# Refining an antibody against a HicB-like antitoxin

The target is a HicB-like antitoxin domain-containing protein from Pleomorphomonas.

Target sequence: MAYAVALIHEEENSSFGVSFPDFPGCVSAASNLNDAIARAAVALAAHVKTLGENSQTLPALRTIDDIRRTLEIREAIIAAVPVDMPGKSIPVQITLNEHLLAALDRSAKASGTTRSDKIAEAIRASLRV

Starting antibody Fv: VH: QVQLQESGPGLVKPSETLSLTCTVSGFPVSGSSWHWVRQAPGKGLEWLGVISKSGSTKYNTPFTSRLTISVDTSKNQFSLKLSSVTAADTAVYYCARLRMLALLHWGQGTLVTVSS VL: EIVLTQSPDFQSVTPKEKVTITCRASQSVWIFLHWYQQKPDQSPKLLIKHITTLASGIPSRFSGSGSGTDFTLTINSLEAEDAATYYCQQNLQYPLTFGQGTKLEIK

Predicted complex (target, then binder):
Amino acid sequence: MAYAVALIHEEENSSFGVSFPDFPGCVSAASNLNDAIARAAVALAAHVKTLGENSQTLPALRTIDDIRRTLEIREAIIAAVPVDMPGKSIPVQITLNEHLLAALDRSAKASGTTRSDKIAEAIRASLRV
Amino acid sequence: QVQLQESGPGLVKPSETLSLTCTVSGFPVSGSSWHWVRQAPGKGLEWLGVISKSGSTKYNTPFTSRLTISVDTSKNQFSLKLSSVTAADTAVYYCARLRMLALLHWGQGTLVTVSS
Amino acid sequence: EIVLTQSPDFQSVTPKEKVTITCRASQSVWIFLHWYQQKPDQSPKLLIKHITTLASGIPSRFSGSGSGTDFTLTINSLEAEDAATYYCQQNLQYPLTFGQGTKLEIK
Repeated sequence: MAYAVALIHEEENSSFGVSFPDFPGCVSAASNLNDAIARAAVALAAHVKTLGENSQTLPALRTIDDIRRTLEIREAIIAAVPVDMPGKSIPVQITLNEHLLAALDRSAKASGTTRSDKIAEAIRASLRV
Repeated sequence: QVQLQESGPGLVKPSETLSLTCTVSGFPVSGSSWHWVRQAPGKGLEWLGVISKSGSTKYNTPFTSRLTISVDTSKNQFSLKLSSVTAADTAVYYCARLRMLALLHWGQGTLVTVSS
Repeated sequence: EIVLTQSPDFQSVTPKEKVTITCRASQSVWIFLHWYQQKPDQSPKLLIKHITTLASGIPSRFSGSGSGTDFTLTINSLEAEDAATYYCQQNLQYPLTFGQGTKLEIK
């Protein structure tokens, strides 16, 4: 699980705006702070997914320390927002019980996806990521 | 709604101190960071300095020895003093408020002419 | 100090044309690049913050783009009231700096 730094600031209408220094154009807003952060996480996930799908360059993620070291204007709340950064697919070879694999393949077909995607989904669920 | 208004003498003699005040309406001066920006006739914008909520200041390099920015909370004002002025200091002076990480609210500006 | 260089310094344009103004930073300013519009005898007005976000009340014909060190302000269909000087500005680090300005006039 990677983390992107968010800057949260008040907007003119007493709402909260969120921007990401590493992701130009990825923004959100809400009438209160908790909603602004929640919407920012959703917006970031969608933004990163789009970059990955279009084979666009994914930025290196700055840390909070990097931001505090460089950004001298201290008018915003700084937060770290969890995000799944796309990685390269690496082939692996595994051995599974044949009945378990058949059940997995049925589930993948029912979901309109692949064996590999279903395995990755199960691994994420098990690792709570 | 926040409003900013510059005030002060429009004419200052060379070698004297230019002194301006920005009166803030609709928001407490203690609640934000406040900036001074100037513009010489026919020229671009030049940032002079800032005073933060904590009272700490930062000044643009050419002005570090001549510029003082201060706050008067009782009058809801912040001020600029620029010492030892020359004709090169003739400009329109703007006060501005940082909001949303940008200079959002600007005063109308006041022309200060440095001349004998 | 981060230097911002705008191009062009001056442009005379016909109404309804697309106008592009560029701003180049001497080092990365991340997303902390803003655009201001200044009409004759008026205060600067925030036009775009954080590269792309229009300030309240700004017409949708204005847009911003870019990243890192290279930024662009675009006016998609110029109107007569858009005759002004435009400044980019960074506030990643002190001192805050402005580009030298781009003056647009109507032909």

The heavy chain meets the target's acidic Glu10–Glu12 stretch and Glu75. The light chain covers a more hydrophobic surface, including target Pro21, Pro24, Ile67, Leu71 and Ile73. Antibody residues are labelled heavy or light, and numbering runs sequentially along each chain. All structures and outcomes here are computed predictions, untested by experiment.

## 1. Light Ile31Phe

Q: Light Ile31, in CDR-L1, rests against target Pro21 and Pro24. How would you characterise the impact of Ile31Phe on the bound state?

A: The bound state is predicted to be stabilised, and this mutant becomes the running best. The ring touches target Ser19 and Pro21, while both neighbouring light residues gain contacts. The larger side chain probably fills this surface better.

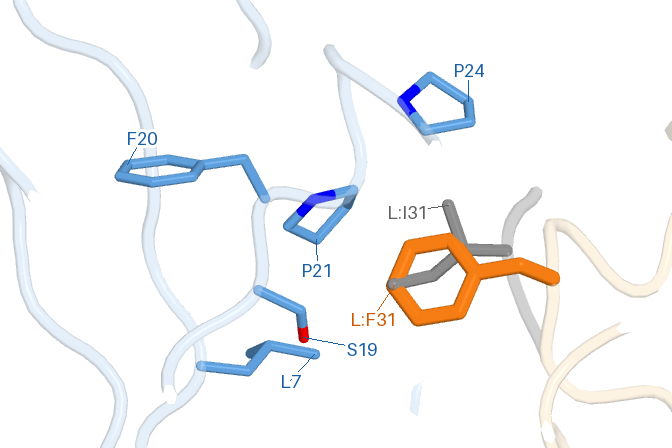
Light Ile31Phe beside target Ser19, Pro21 and Pro24, with the old side chain gray, the new one orange and the target blue. In every panel, a dashed line is a polar contact in that particular model; the text goes by what most predictions agree on, which may be fewer bonds.

## 2. Heavy Leu101Arg/light Asn91Ser/light Gln93Ile

Q: Heavy Leu101 touches target His9, Ile73, Glu75 and Ala76. Light Asn91 meets target Ile73, while light Gln93 touches target Glu72 and hydrogen-bonds to the Thr70 backbone. Say we engineer in arginine, serine and isoleucine, respectively. Gain, loss, or no real change?

A: A large predicted loss, with no reliable binding pose. Placing a charge in a partly hydrophobic site or removing the hydrogen bond could be responsible, but the edits cannot be separated.

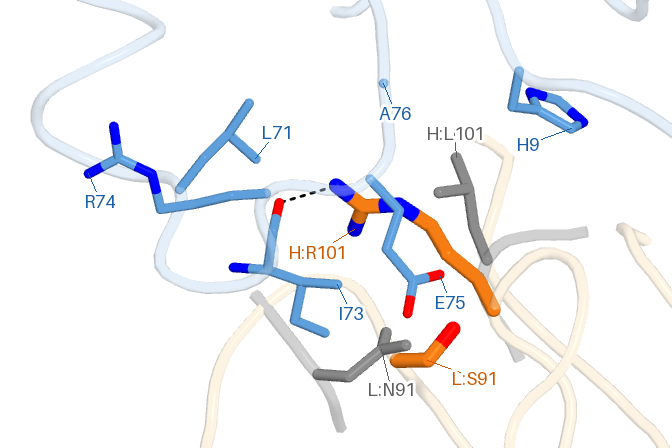
Heavy Leu101Arg/light Asn91Ser near target His9, Ile73, Glu75 and Ala76.

## 3. Light Trp30Tyr

Q: Light Trp30, in CDR-L1, spans target Pro21, Arg62, Ile67, Thr70 and Leu71. What's the binding outcome of Trp30Tyr?

A: A steep predicted reduction, and the antibody can no longer be placed with confidence. Tyrosine is still aromatic, but its hydroxyl may suit this largely hydrophobic patch poorly.

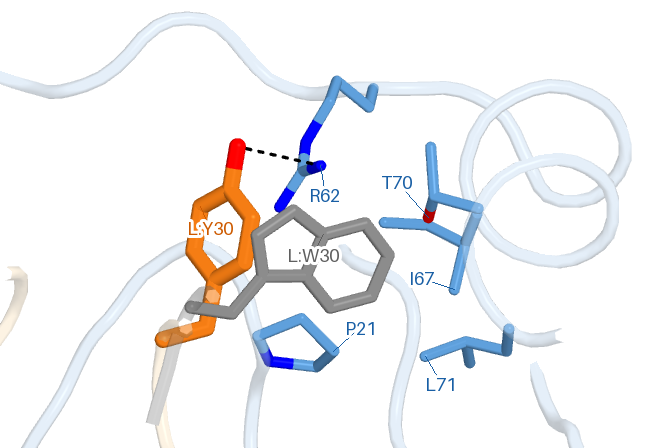
Light Trp30Tyr near target Arg62, Ile67 and Thr70.

## 4. Light Thr52Ser

Q: Light Thr52, in CDR-L2, has no persistent contact with the target. Is the Thr52Ser mutant expected to keep, gain or lose binding?

A: It is expected to keep it. Serine makes no lasting contact either, so the missing methyl group seems unimportant. The running best retains threonine.

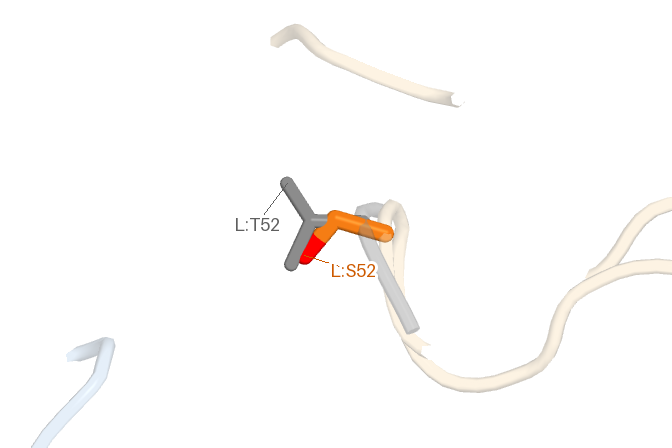
Light Thr52Ser, with no target residue near enough to draw.

## 5. Heavy Arg99Asn/Met100Glu/Leu101Tyr

Q: In CDR-H3, heavy Arg99 forms a salt bridge with target Glu10 and a hydrogen bond to the Glu11 backbone. Heavy Met100 lies against target Glu11 and Glu12, and heavy Leu101 against target His9, Ile73, Glu75 and Ala76. How does Arg99Asn/Met100Glu/Leu101Tyr affect the bound state?

A: The modelled bound state is strongly destabilised, leaving no dependable pose. Repulsion between glutamates and crowding by tyrosine are both plausible, though neither is tested alone.

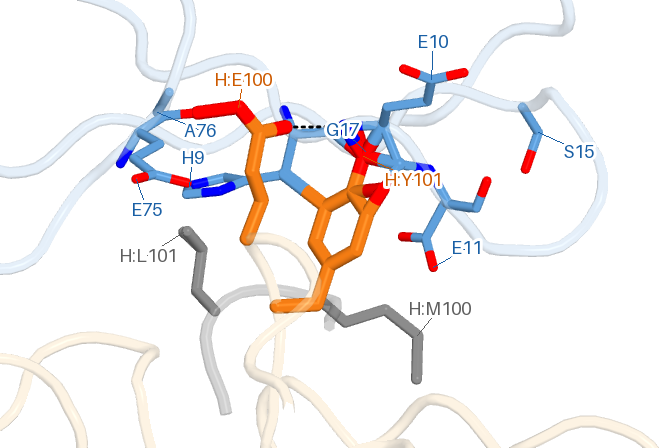
Heavy Met100Glu/Leu101Tyr near target His9, Glu10, Glu11 and Glu75.

## 6. Heavy Leu98Phe

Q: Heavy Leu98, in CDR-H3, touches target Glu75. Say we introduce Leu98Phe. Gain, loss, or no real change in binding?

A: A predicted gain, which is carried into the running best. Phenylalanine keeps target Glu75 and also reaches Ile73, probably burying more hydrophobic surface. Nearby, heavy Met100 and Leu101 gain contacts, while CDR-L1 gains one partner and loses others.

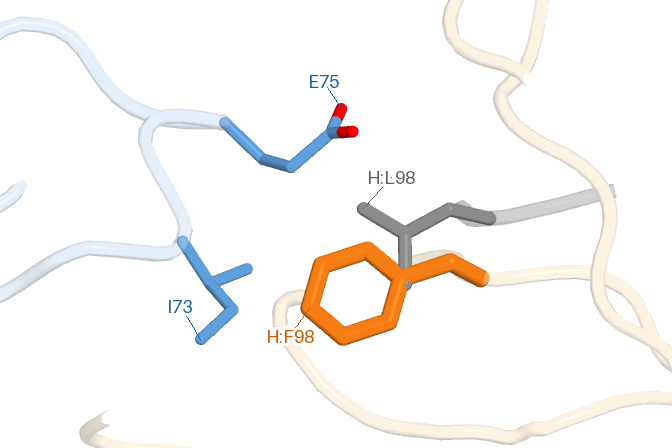
Heavy Leu98Phe beside target Ile73 and Glu75.

## 7. Heavy Arg99Leu/light Trp30Ile/light Leu96Phe

Q: Heavy Arg99 bonds to target Glu10 and the Glu11 backbone. Light Trp30 now touches target Arg62, Asp66 and Ile67, and light Leu96 meets target Ile73. What's the binding outcome of changing them to leucine, isoleucine and phenylalanine, respectively?

A: A large predicted improvement, and all three edits enter the running best. Heavy Leu99 lies along target Glu10–Glu12. Target Glu10 now forms a salt bridge with heavy Lys53 and a backbone hydrogen bond with heavy Met100, which may compensate for the lost arginine. Light Ile30 keeps target Arg62 and Ile67, and light Phe96 keeps target Ile73. No single edit can take the credit.

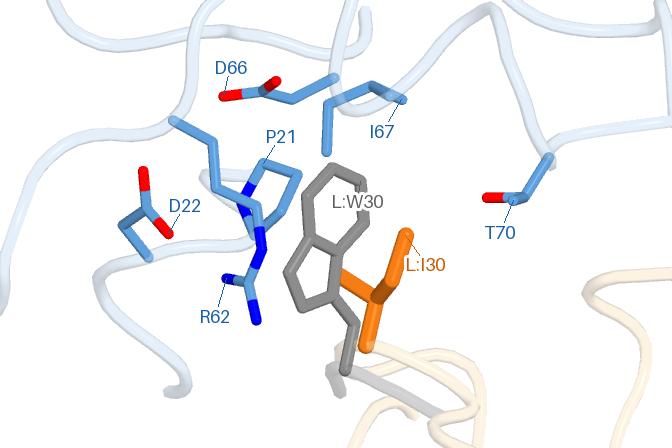
Light Trp30Ile near target Arg62, Asp66 and Ile67.

## 8. Light Leu92Trp

Q: Light Leu92, in CDR-L3, touches target Thr70 and Leu71, and its backbone hydrogen-bonds to that of target Glu72. Should we expect Leu92Trp to keep, gain or lose binding?

A: It is expected to lose binding. Tryptophan reaches target Ile67, but the backbone bond disappears, and light Ile30 and Tyr94 each lose a partner. The bulky ring may push the loop out of position.

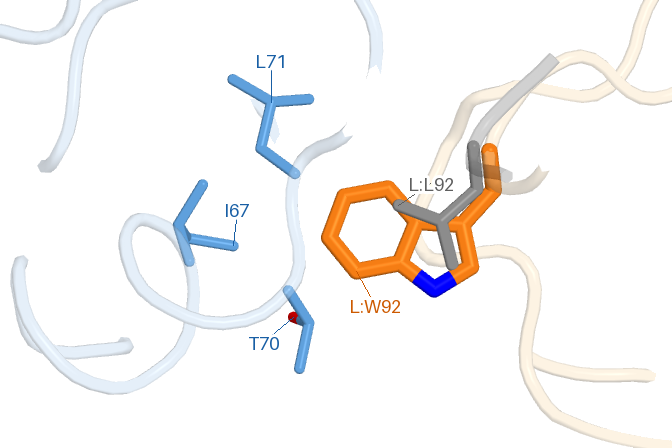
Light Leu92Trp beside target Ile67, Thr70 and Leu71.

## 9. Light Tyr94Trp

Q: Light Tyr94, in CDR-L3, lies against target Glu72 and Ile73, with its backbone hydrogen-bonded to that glutamate. What impact does Tyr94Trp have on the bound state?

A: The computed bound state is essentially unaltered. Tryptophan makes the same contacts, suggesting that either ring serves. Tyrosine stays.

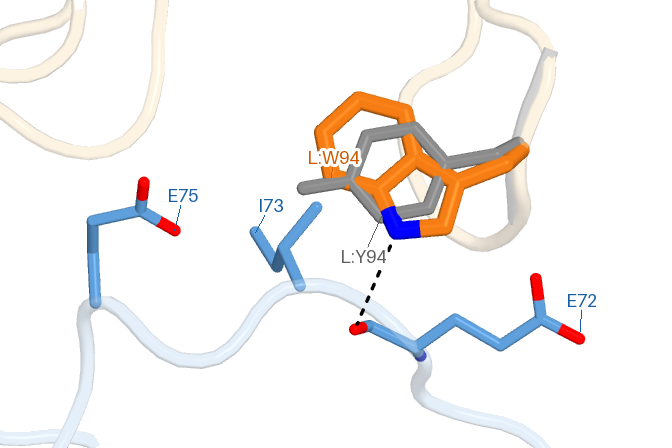
Light Tyr94Trp beside target Glu72, Ile73 and Glu75.

## 10. Light Phe32Tyr

Q: Light Phe32, in CDR-L1, sits among target Leu7, Leu71 and Ile73. Suppose we make Phe32Tyr. Gain, loss, or no real change?

A: A large predicted loss. Tyrosine keeps target Leu7 and Leu71 but loses Ile73, and the hydrogen bond from light Thr52 to the target Gly25 backbone also goes. Burying a hydroxyl among hydrocarbon side chains is probably costly.

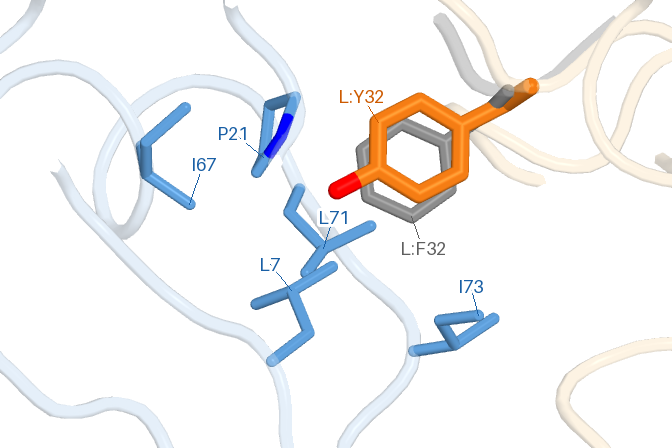
Light Phe32Tyr among target Leu7, Leu71 and Ile73.

## 11. Light Ile30Thr/Phe31His/Gln93Leu

Q: Light Ile30 touches target Arg62 and Ile67, and light Phe31 now covers target Leu7, Ser19, Phe20, Pro21 and Pro24. Light Gln93 hydrogen-bonds to the target Thr70 backbone. What's the binding outcome of Ile30Thr/Phe31His/Gln93Leu?

A: A severe predicted reduction, with no convincing pose. Two hydrophobic side chains become more polar, and leucine cannot make glutamine's hydrogen bond. Any of these changes might contribute.

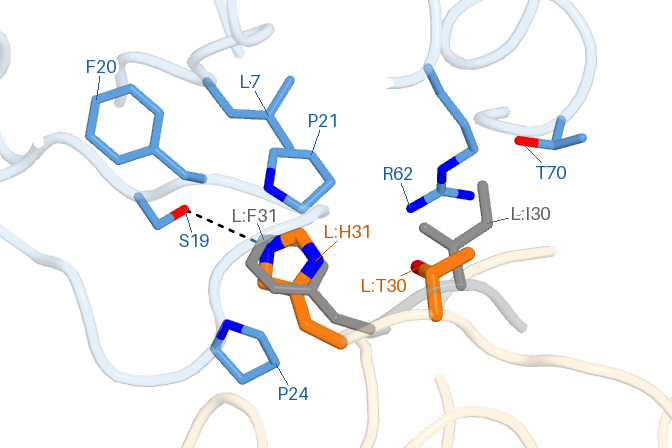
Light Ile30Thr/Phe31His near target Ser19, Pro21, Pro24 and Arg62.

## 12. Light Ile30Trp/Phe31Ile/Ala55Gln

Q: Light Ile30 and Phe31 have the contacts just described, while light Ala55, in CDR-L2, has no regular target partner. Would you expect Ile30Trp/Phe31Ile/Ala55Gln to keep, gain or lose binding?

A: It is predicted to lose binding. Light Trp30 adds target Thr70, but light Ile31 reaches only the two prolines, and light Gln55 finds no partner. Losing the light Phe31 ring is a plausible cause, consistent with the first mutant, though not isolated here.

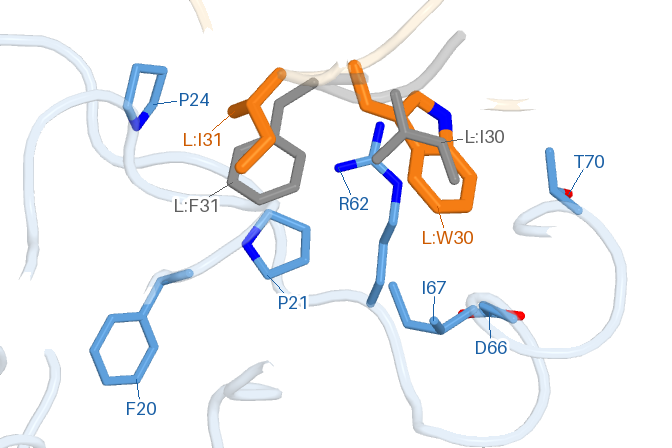
Light Ile30Trp/Phe31Ile near target Pro21, Pro24, Arg62 and Ile67.

## 13. Heavy Met100Lys

Q: Heavy Met100 lies against target Glu11 and Glu12 and shares a backbone hydrogen bond with Glu10. How would you characterise the bound state after Met100Lys?

A: It is predicted to be about as stable. Lysine forms salt bridges with target Glu11 and Glu12, but the backbone bond is lost, so the effects may cancel. Methionine stays.

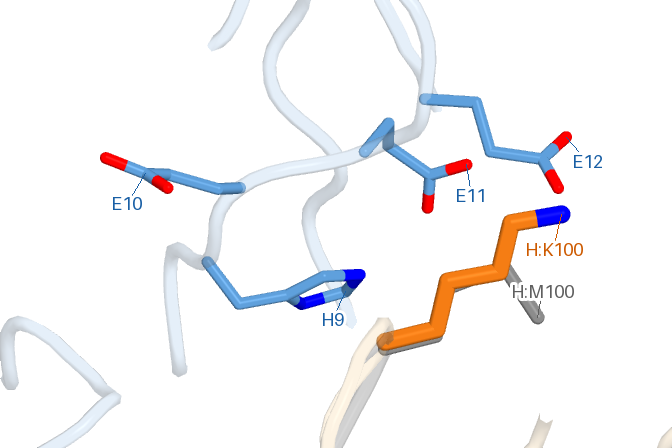
Heavy Met100Lys beside target Glu10, Glu11 and Glu12.

## 14. Light Ser56Arg

Q: Light Ser56, in CDR-L2, makes no sustained target contact. Say we engineer in Ser56Arg. Gain, loss, or no real change?

A: No real change is predicted, and serine stays. Arginine forms a salt bridge with target Glu12, but the cost of shedding water and ordering a flexible side chain may offset it.

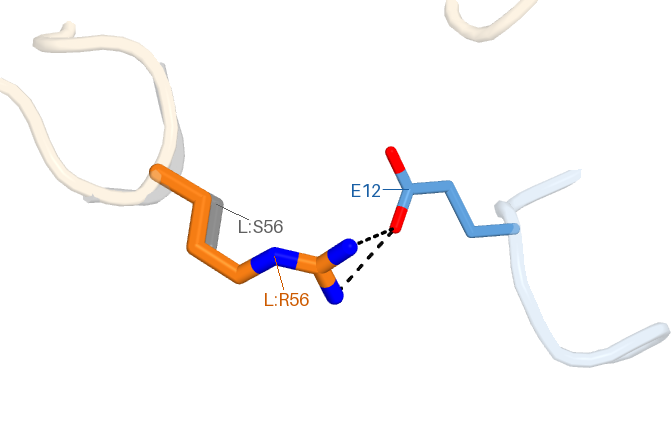
Light Ser56Arg beside target Glu12.

## 15. Light Ile30Asp

Q: Light Ile30 rests against target Arg62 and Ile67. What's the binding outcome of Ile30Asp?

A: A large predicted reduction. Aspartate forms a salt bridge with target Arg62 but loses Ile67. As with tyrosine earlier, a polar group seems a poor substitute for hydrophobic contact here.

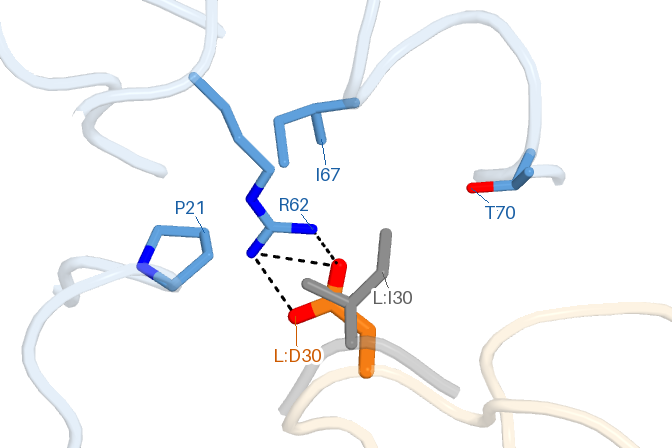
Light Ile30Asp near target Arg62 and Ile67.

## The best design and what the target favours

The best design is mutant 7, predicted to bind far better than the start. It carries heavy Leu98Phe/Arg99Leu and light Trp30Ile/Ile31Phe/Leu96Phe.

Final antibody Fv: VH: QVQLQESGPGLVKPSETLSLTCTVSGFPVSGSSWHWVRQAPGKGLEWLGVISKSGSTKYNTPFTSRLTISVDTSKNQFSLKLSSVTAADTAVYYCARFLMLALLHWGQGTLVTVSS VL: EIVLTQSPDFQSVTPKEKVTITCRASQSVIFFLHWYQQKPDQSPKLLIKHITTLASGIPSRFSGSGSGTDFTLTINSLEAEDAATYYCQQNLQYPFTFGQGTKLEIK

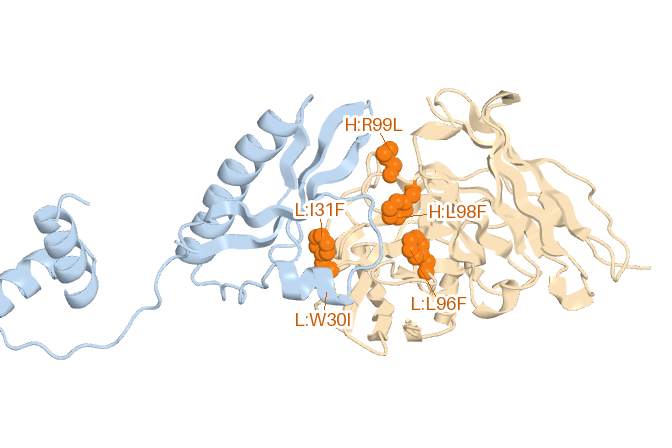
The whole final complex, with the target pale blue, the binder pale orange and side chains that differ from the start as orange spheres.

The predictions favour well-fitted hydrophobic side chains: phenylalanine at light 31 over target Ser19–Pro21, at light 32 among target Leu7, Leu71 and Ile73, and at heavy 98 against target Ile73 and Glu75. Light Ile30, light Phe96 and heavy Leu99 are supported as a group. Heavy Leu101 and light Gln93 seem worth keeping, although they are only ever changed alongside other residues.

The predictions also favour keeping CDR-L3 hydrogen-bonded to target Glu72, with leucine at light 92 and either tyrosine or tryptophan at light 94. They argue against a hydroxyl at light 30 or 32, a negative charge at light 30, and tryptophan's bulk at light 92. Despite the target's many glutamates, added salt bridges from heavy 100 or light 56 bring no predicted gain.